The starting design is an 83-residue helical minibinder, and its target is a thioesterase domain-containing protein.

Target sequence: MQIRTHLSIQRKWVGQALEVETDHFARASLVTTDAMVVDERGLVHGGFSFGLADYAAMLAVNHPNVVLTSVRVNFVHPVKVGDILLALARVVEKKENKRKVQVEIRVADHAVLEGEFYCVILEKHVFDIVGSSEN

Starting binder: GLEEMVKEAKEKLDDYGRYIKKNILKKNPKAYERIDNALLTAVGILKTAQDEEPEEAKKYLKAALAIIKEVEASIAEAEAAMQ

Predicted starting complex, target first:
Amino acid sequence: MQIRTHLSIQRKWVGQALEVETDHFARASLVTTDAMVVDERGLVHGGFSFGLADYAAMLAVNHPNVVLTSVRVNFVHPVKVGDILLALARVVEKKENKRKVQVEIRVADHAVLEGEFYCVILEKHVFDIVGSSEN
Amino acid sequence: GLEEMVKEAKEKLDDYGRYIKKNILKKNPKAYERIDNALLTAVGILKTAQDEEPEEAKKYLKAALAIIKEVEASIAEAEAAMQ
């Protein structure tokens, strides 16, 4: 497993990489904690499910210059503090430098998030592109 | 110490992963999937433990060991159902 993207990301907030196969699939997990809840009932903010899903999707592409362009997601079940989220991301479409990645996140036997992540593999770091003459 | 206990737990999870692939996957694929997901959950917890201070790491190790016990029971149940 050689991770080539998101090397500075904080695993505490987006999860642990479990399996990575470049340009094919990835699995990742996130332990949900008290720092992630929105209320006293222990409801976890949907942004942490999304953060895990995005991380898994970028790992499935596994390129240093991959960037997310758009997303379609459904939050299909609430997440409670202490839940351990398992993400599976699969590259399902490749066209030139564009990728479509399908992601499902599960807690035990039920899904909590389903989505499609559209991304592009750039030739160089996005900051080197947005600083170009295209402005 | 704690690092040795995490290593031993991870080796046990690897052993169970191989076991269910050999003995359960073909005959009870639904049980295989459920048990494999539990194993992956425990691996994720152990990786999280390695990023934490010792007191927090001990809590994660305890949680992973509890999942390992549940996996053992789930394997026994899955194999009994394969009669």
């Amino acid at each position: 497993m050689q991770i080539r993207t998101h090397l500075s990301i904080q695993r505490k907030w987006v999860g642990q990489a479990l399996e990575v196969e470049t340009d094919h699939f990835a699995r990742a997990s996130l332990v949900t904690t008290d720092a992630m809840v929105v209320d006293e009932r222990g409801l976890v903010h949907g942004g942490f499910s999304f953060g895990l899903a995005d991380y898994a999707a970028m790992l499935a592409v596994n390129h240093p210059n991959v960037v997310l362009t758009s997303v379609r997601v459904n939050f299909v079940h609430p997440v409670k503090v202490g839940d351990i989220l398992l993400a599976l991301a699969r590259v399902v479409e490749k066209k030139e430098n564009k990728r479509k990645v399908q992601v499902e996140i599960r807690v035990a036997d039920h899904a909590v998030l389903e989505g499609e992540f559209y991304c592009v593999i750039l030739e160089k770091h996005v900051f080197d592109i947005v600083g170009s003459s295209e402005n | 110490g704690l690092e040795e206990m995490v290593k031993e737990a991870k080796e046990k999870l690897d052993d169970y992963g191989r076991y269910i692939k050999k003995n359960i996957l073909k005959k009870n694929p639904k049980a295989y999937e459920r048990i494999d997901n539990a194993l992956l959950t425990a691996v994720g917890i152990l990786k999280t433990a390695q990023d934490e201070e010792p007191e927090e790491a001990k809590k994660y190790l305890k949680a992973a060991l509890a999942i390992i016990k549940e996996v053992e029971a789930s394997i026994a149940e899955a194999e009994a159902a394969m009669q």

All structures and binding effects here are computational predictions, with no experimental measurements behind them.

The binder lays helix 2 across the target's strands. Binder L40 rests against target L18, R27 and L86, while N37 also touches L86. Binder T41 and I45 meet target I84, and T48 joins Y60 of helix 3 against target V31. Charged binder residues flank this patch, with D36 at one end and K47 and D51 at the other. Each mutant is compared with the reference, the best design so far, which is initially this one.

## Mutant 1: K47T

What happens when threonine replaces lysine 47 in helix 2?

Result: K47T is predicted to weaken binding greatly. The lysine lies against target Q16 and L18 and hydrogen-bonds to the backbone of A17, whereas the mutant cannot be placed reliably. Threonine is probably too short to reach these partners.

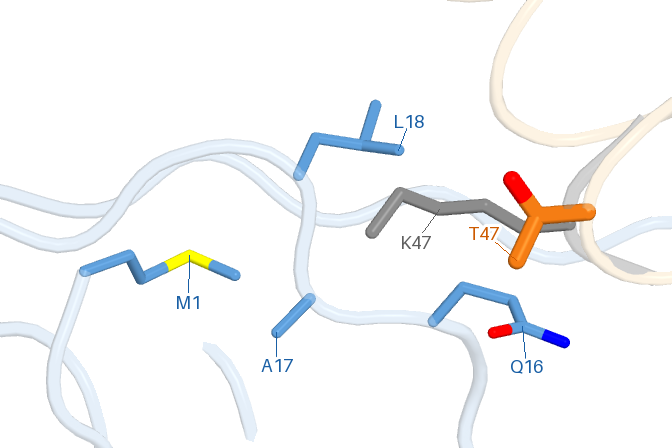
K47T beside target M1, Q16, A17 and L18, with the old side chain gray, the new one orange and target residues blue. These views use one predicted model apiece and draw its polar contacts as dashes; the discussion ignores those that don't recur across predictions.

## Mutant 2: R34N

Does exchanging arginine for asparagine earlier in helix 2 matter?

Result: R34N is predicted to be neutral and is not kept. Neither side chain has a steady contact with the target, which may explain the indifference.

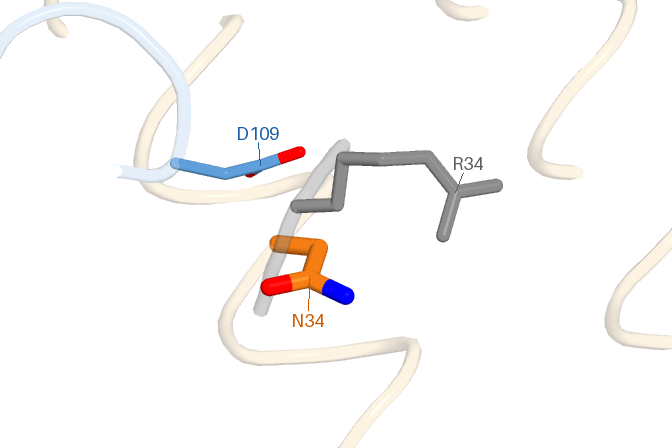
R34N shown with target D109.

## Mutant 3: T41A

How does alanine compare with threonine at binder position 41?

Result: T41A ranks about the same, so the reference stands. Threonine touches target I84, and alanine touches both I84 and L86. The hydroxyl group appears dispensable beside these nonpolar residues.

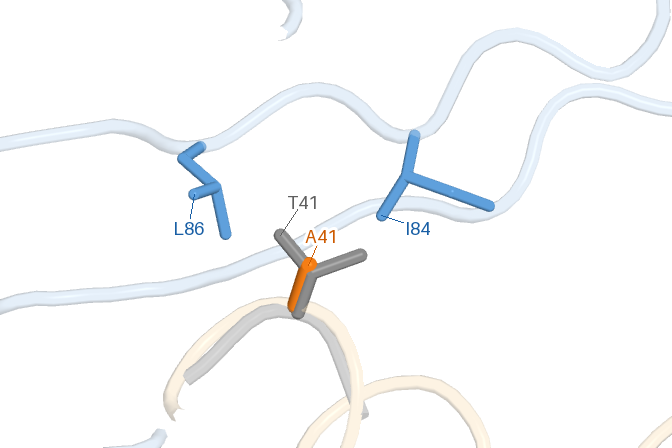
T41A with target I84 and L86.

## Mutant 4: G44P

What does proline do in place of the glycine within helix 2?

Result: G44P is expected to hurt badly. Glycine only grazes target Q16, L18 and S29, and with proline no convincing binding arrangement emerges. Proline may both distort the helix and crowd its approach to the strands.

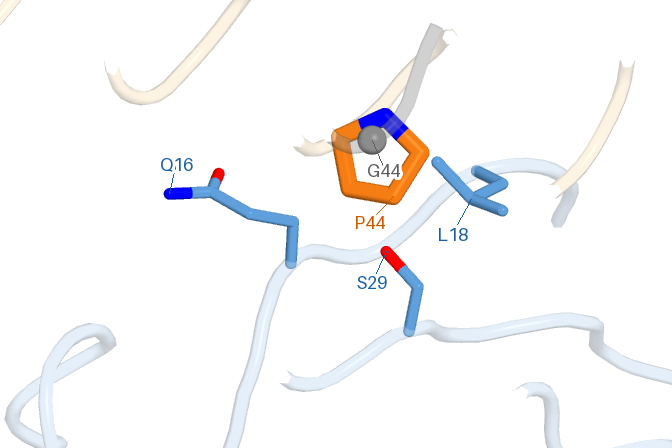
G44P overlaid on the reference pose, near target Q16, L18 and S29.

## Mutant 5: T48Y

What if binder T48 becomes an aromatic tyrosine?

Result: T48Y ranks far worse. Threonine sits against target V31, but the mutant's position on the target is uncertain. The ring probably needs more room than this spot offers.

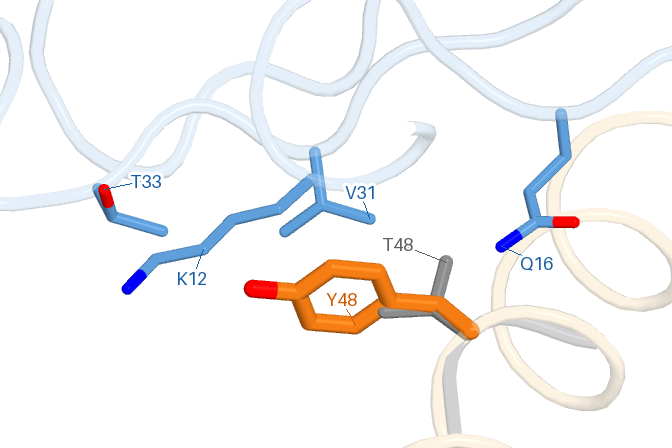
T48Y laid onto the reference pose, with target K12, Q16, V31 and T33.

## Mutant 6: D51Q

How does glutamine fare in place of aspartate 51 in helix 2?

Result: D51Q is predicted to be deleterious. Aspartate forms a salt bridge with R11, in a target helix, and a hydrogen bond with target Q16. The mutant has no dependable placement, plausibly because a neutral amide cannot replace the charge pairing.

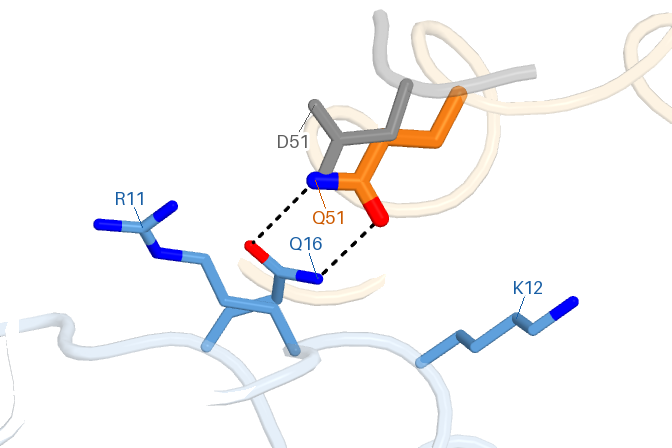
D51Q with target R11, K12 and Q16.

## Mutant 7: G44W

What follows from putting tryptophan at binder position 44?

Result: The G44W mutant is expected to be a much weaker binder. Glycine's light contact with target Q16, L18 and S29 gives way to an unresolved binding mode. Together with proline, this suggests that the helix passes too close to the strands to admit bulk.

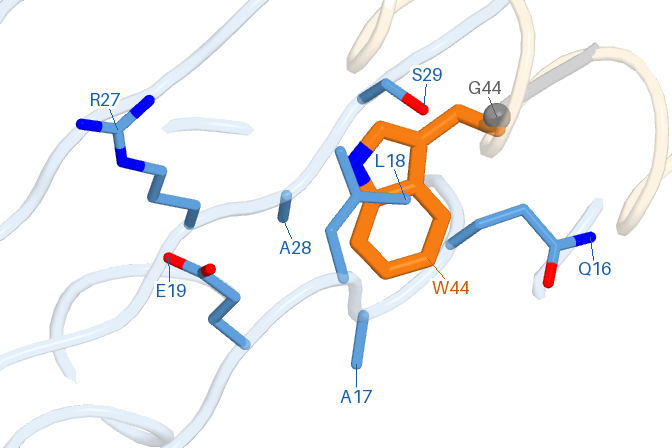
G44W superimposed on the reference pose, among target Q16 to E19 and R27 to S29.

## Mutant 8: N37T

What is the effect of trading binder N37 for threonine, another small polar residue?

Result: N37T ranks worse. Asparagine leans on target L86, while the mutant cannot be positioned with confidence. Threonine branches close to the backbone and may lack the amide's reach.

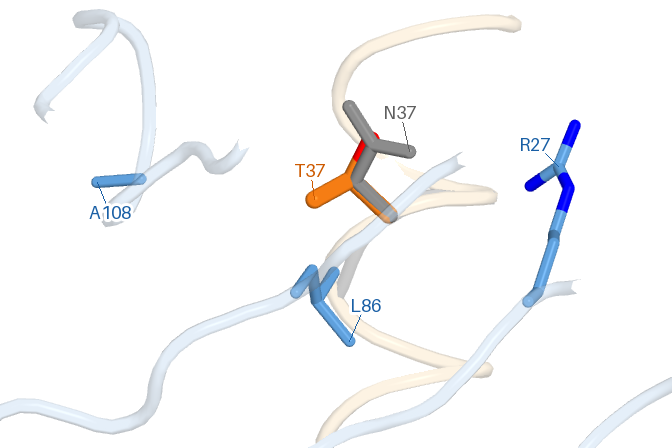
N37T overlaid on the reference pose, with target R27, L86 and A108.

## Mutant 9: L40Q

How does the binder respond to glutamine at position 40?

Result: L40Q is predicted to weaken binding sharply. Leucine nestles among target L18, R27 and L86, and the mutant finds no clear seat. A polar amide is probably a poor match for two leucines and the hydrocarbon stem of an arginine.

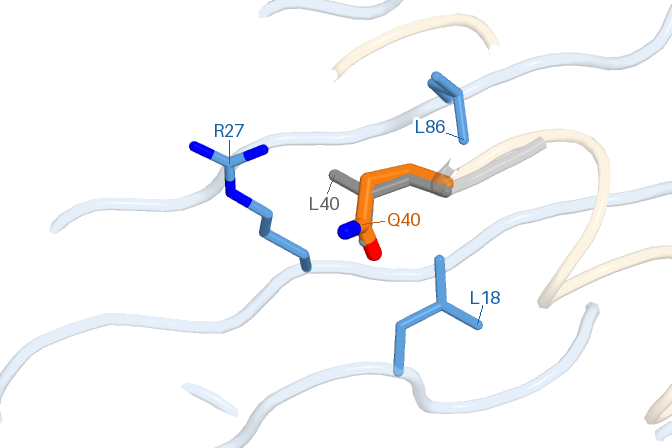
L40Q laid onto the reference pose, beside target L18, R27 and L86.

## Mutant 10: K47S

What about serine at binder position 47?

Result: K47S ranks far worse. Lysine engages target Q16, A17 and L18, but serine, like threonine, leaves the complex poorly defined. Lost length, lost charge or both could be responsible.

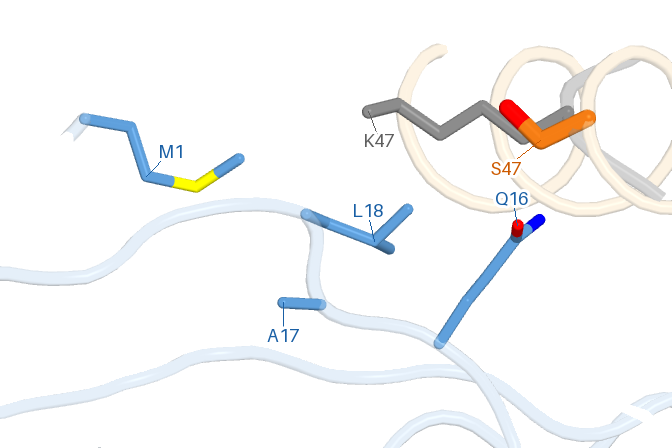
K47S with target M1, Q16, A17 and L18.

## Mutant 11: I45L

Does it matter if I45 in helix 2 becomes its isomer, leucine?

Result: I45L is predicted to strengthen binding, and this mutant becomes the reference. Both side chains touch target I84, and binder K47 loses its hydrogen bond to the target A17 backbone, so the contacts do not explain the gain. Leucine's greater preference for helices may contribute.

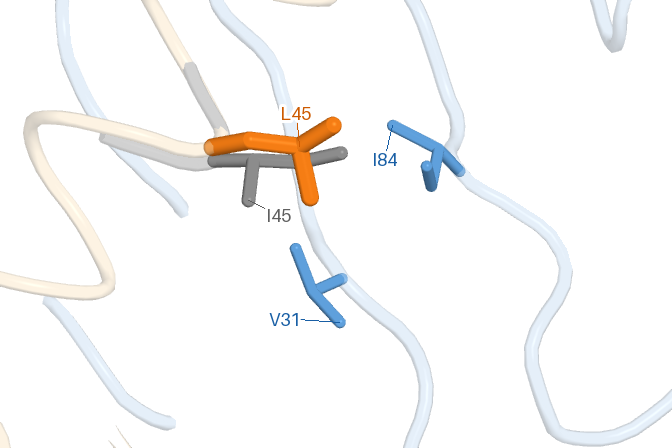
I45L with target V31 and I84.

## Mutant 12: D51Y

With L45 in place, what does tyrosine do at binder position 51?

Result: D51Y is predicted to be strongly deleterious. Aspartate pairs with target R11 and Q16, whereas the mutant has no trustworthy fit. As with glutamine, the missing charge is a likely cause, and bulk may add to the cost.

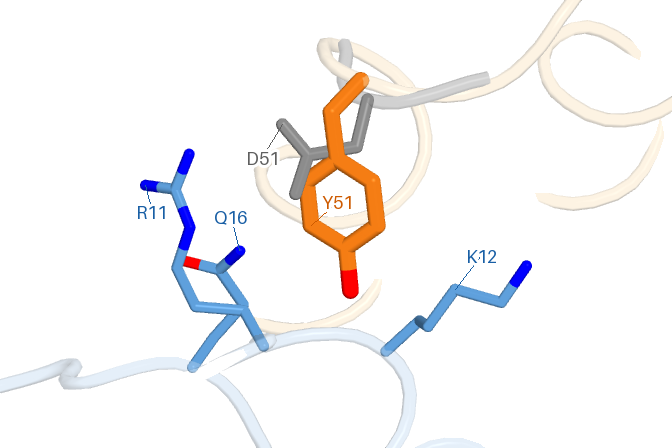
D51Y beside target R11, K12 and Q16.

## Mutant 13: L40P

How does proline compare with leucine at binder position 40?

Result: L40P is expected to hurt severely. Leucine's fit against target L18, R27 and L86 is replaced by an uncertain arrangement. Like glutamine, proline probably cannot supply the same nonpolar packing, and it may also bend helix 2.

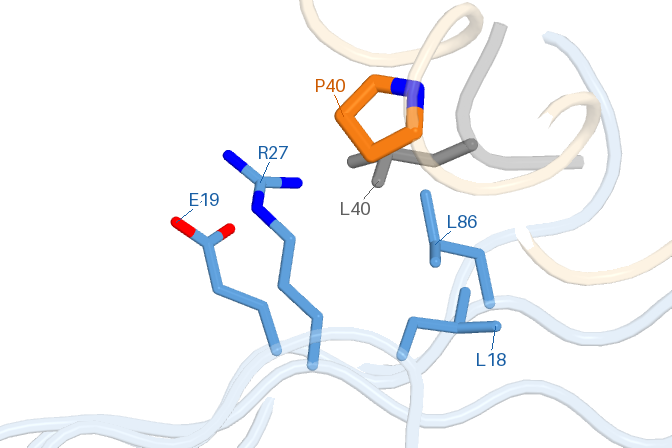
L40P with target L18, E19, R27 and L86.

## Mutant 14: K47R

What if binder K47 becomes arginine, which is also long and positive?

Result: K47R ranks worse. In the reference, lysine touches target Q16 and L18. Arginine keeps Q16 and hydrogen-bonds to the A17 backbone, but loses L18. Charge alone seems insufficient, and side-chain shape may matter too.

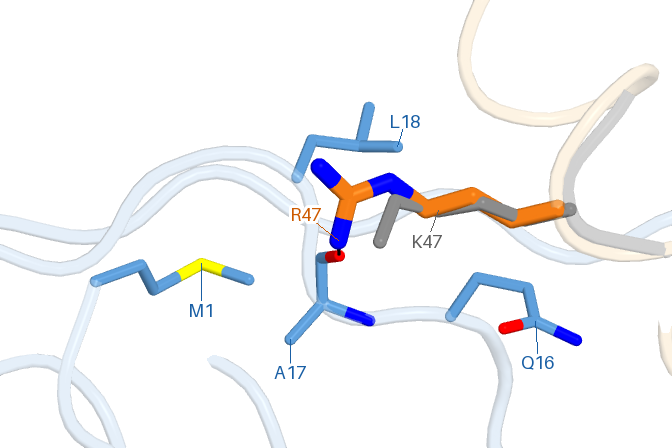
K47R near target M1, Q16, A17 and L18.

## Mutant 15: A63R

What comes of replacing alanine with arginine in helix 3?

Result: A63R is expected to help, and it joins I45L in the reference. Alanine makes no lasting target contact, while arginine hydrogen-bonds to the backbone of target G82 and lies against I84. Its length probably lets helix 3 extend the interface, offering a nonpolar stem and a hydrogen-bonding tip.

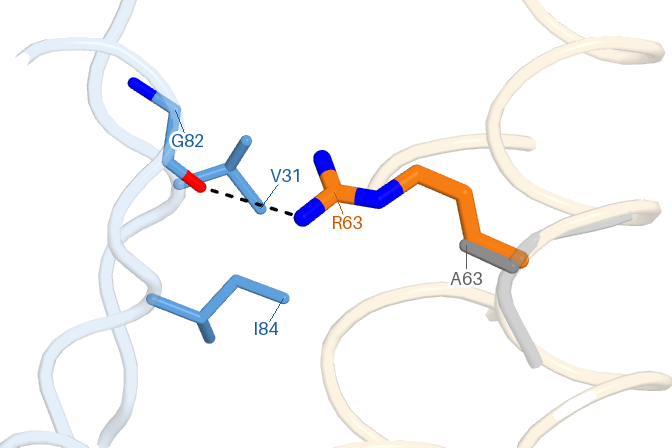
A63R with target V31, G82 and I84.

## Mutant 16: L39R

How does arginine fare in place of leucine 39 in helix 2?

Result: L39R is predicted to be beneficial and is carried forward. Leucine has no consistent partner on the target, but arginine forms a salt bridge with target E19. Binder D36 meanwhile loses its bridge to target R27, so the new pairing appears to outweigh the old.

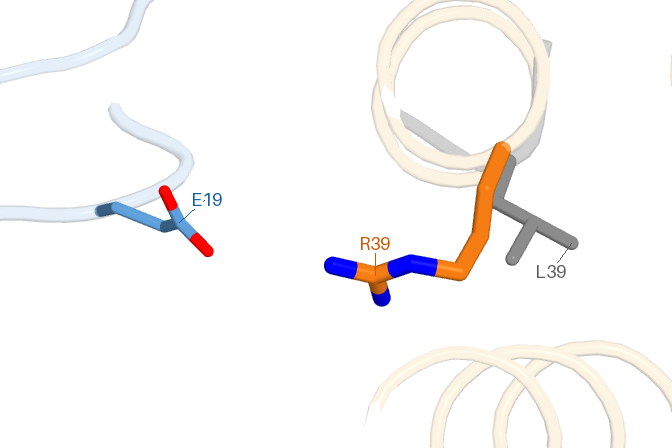
L39R with target E19.

## Mutant 17: D51N

What happens when binder D51 becomes asparagine, its similarly sized amide?

Result: The D51N mutant is expected to be a far weaker binder and is not kept. The salt bridge to target R11 and hydrogen bond to Q16 disappear, leaving only a faint touch on Q16. Binder D36 regains its bridge to target R27, apparently without compensating. Since size hardly changes, the negative charge is probably what counts.

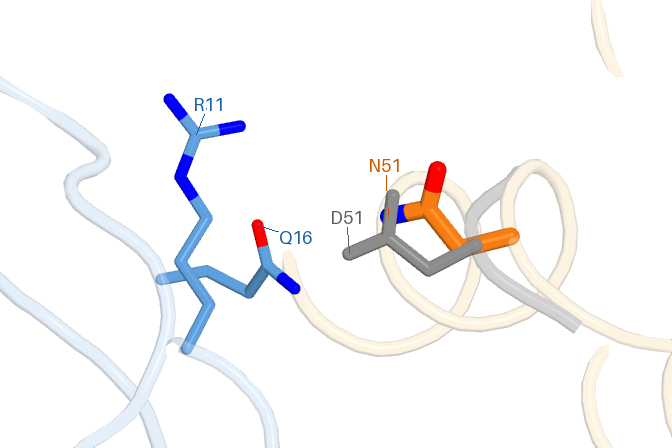
D51N with target R11 and Q16.

## The final design

The best design overall is mutant 16, which carries I45L, A63R and L39R. It ranks far better than the start, and its interface is predicted with confidence.

Final binder: GLEEMVKEAKEKLDDYGRYIKKNILKKNPKAYERIDNARLTAVGLLKTAQDEEPEEAKKYLKRALAIIKEVEASIAEAEAAMQ

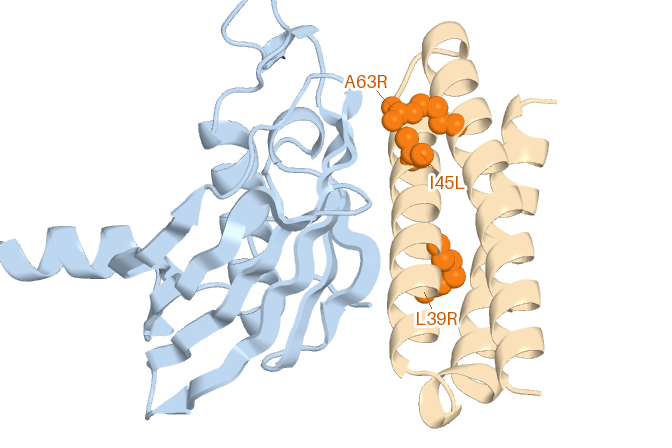
The whole final complex, with the target pale blue, the binder pale orange and side chains that differ from the start as orange spheres.

## What this target wants

The predictions favor a helix lying close against the target's strands, with a largely nonpolar center. Binder L40 covers target L18, E19, R27 and L86, and leucine is preferred to isoleucine at position 45, against target I84. Small residues suit the positions nearby: glycine at 44, threonine or alanine at 41, and threonine at 48, which shares target V31 with binder Y60.

Around this center, the predictions favor specific polar partners. Binder position 51 calls for aspartate, facing target R11 and Q16. Lysine is the best residue tried at 47, touching target Q16 and, in the final design, again bonding to the A17 backbone. In that design, binder N37 hydrogen-bonds to target R27 as well as touching L86. Arginines at binder positions 39 and 63 widen the interface, the first reaching target E19 and the second G82 and I84.

The changes to avoid, by these predictions, are proline in the contacting stretch of helix 2, aromatic bulk at 44 or 48, a polar amide at 40, threonine at 37, a short side chain at 47 and loss of the negative charge at 51.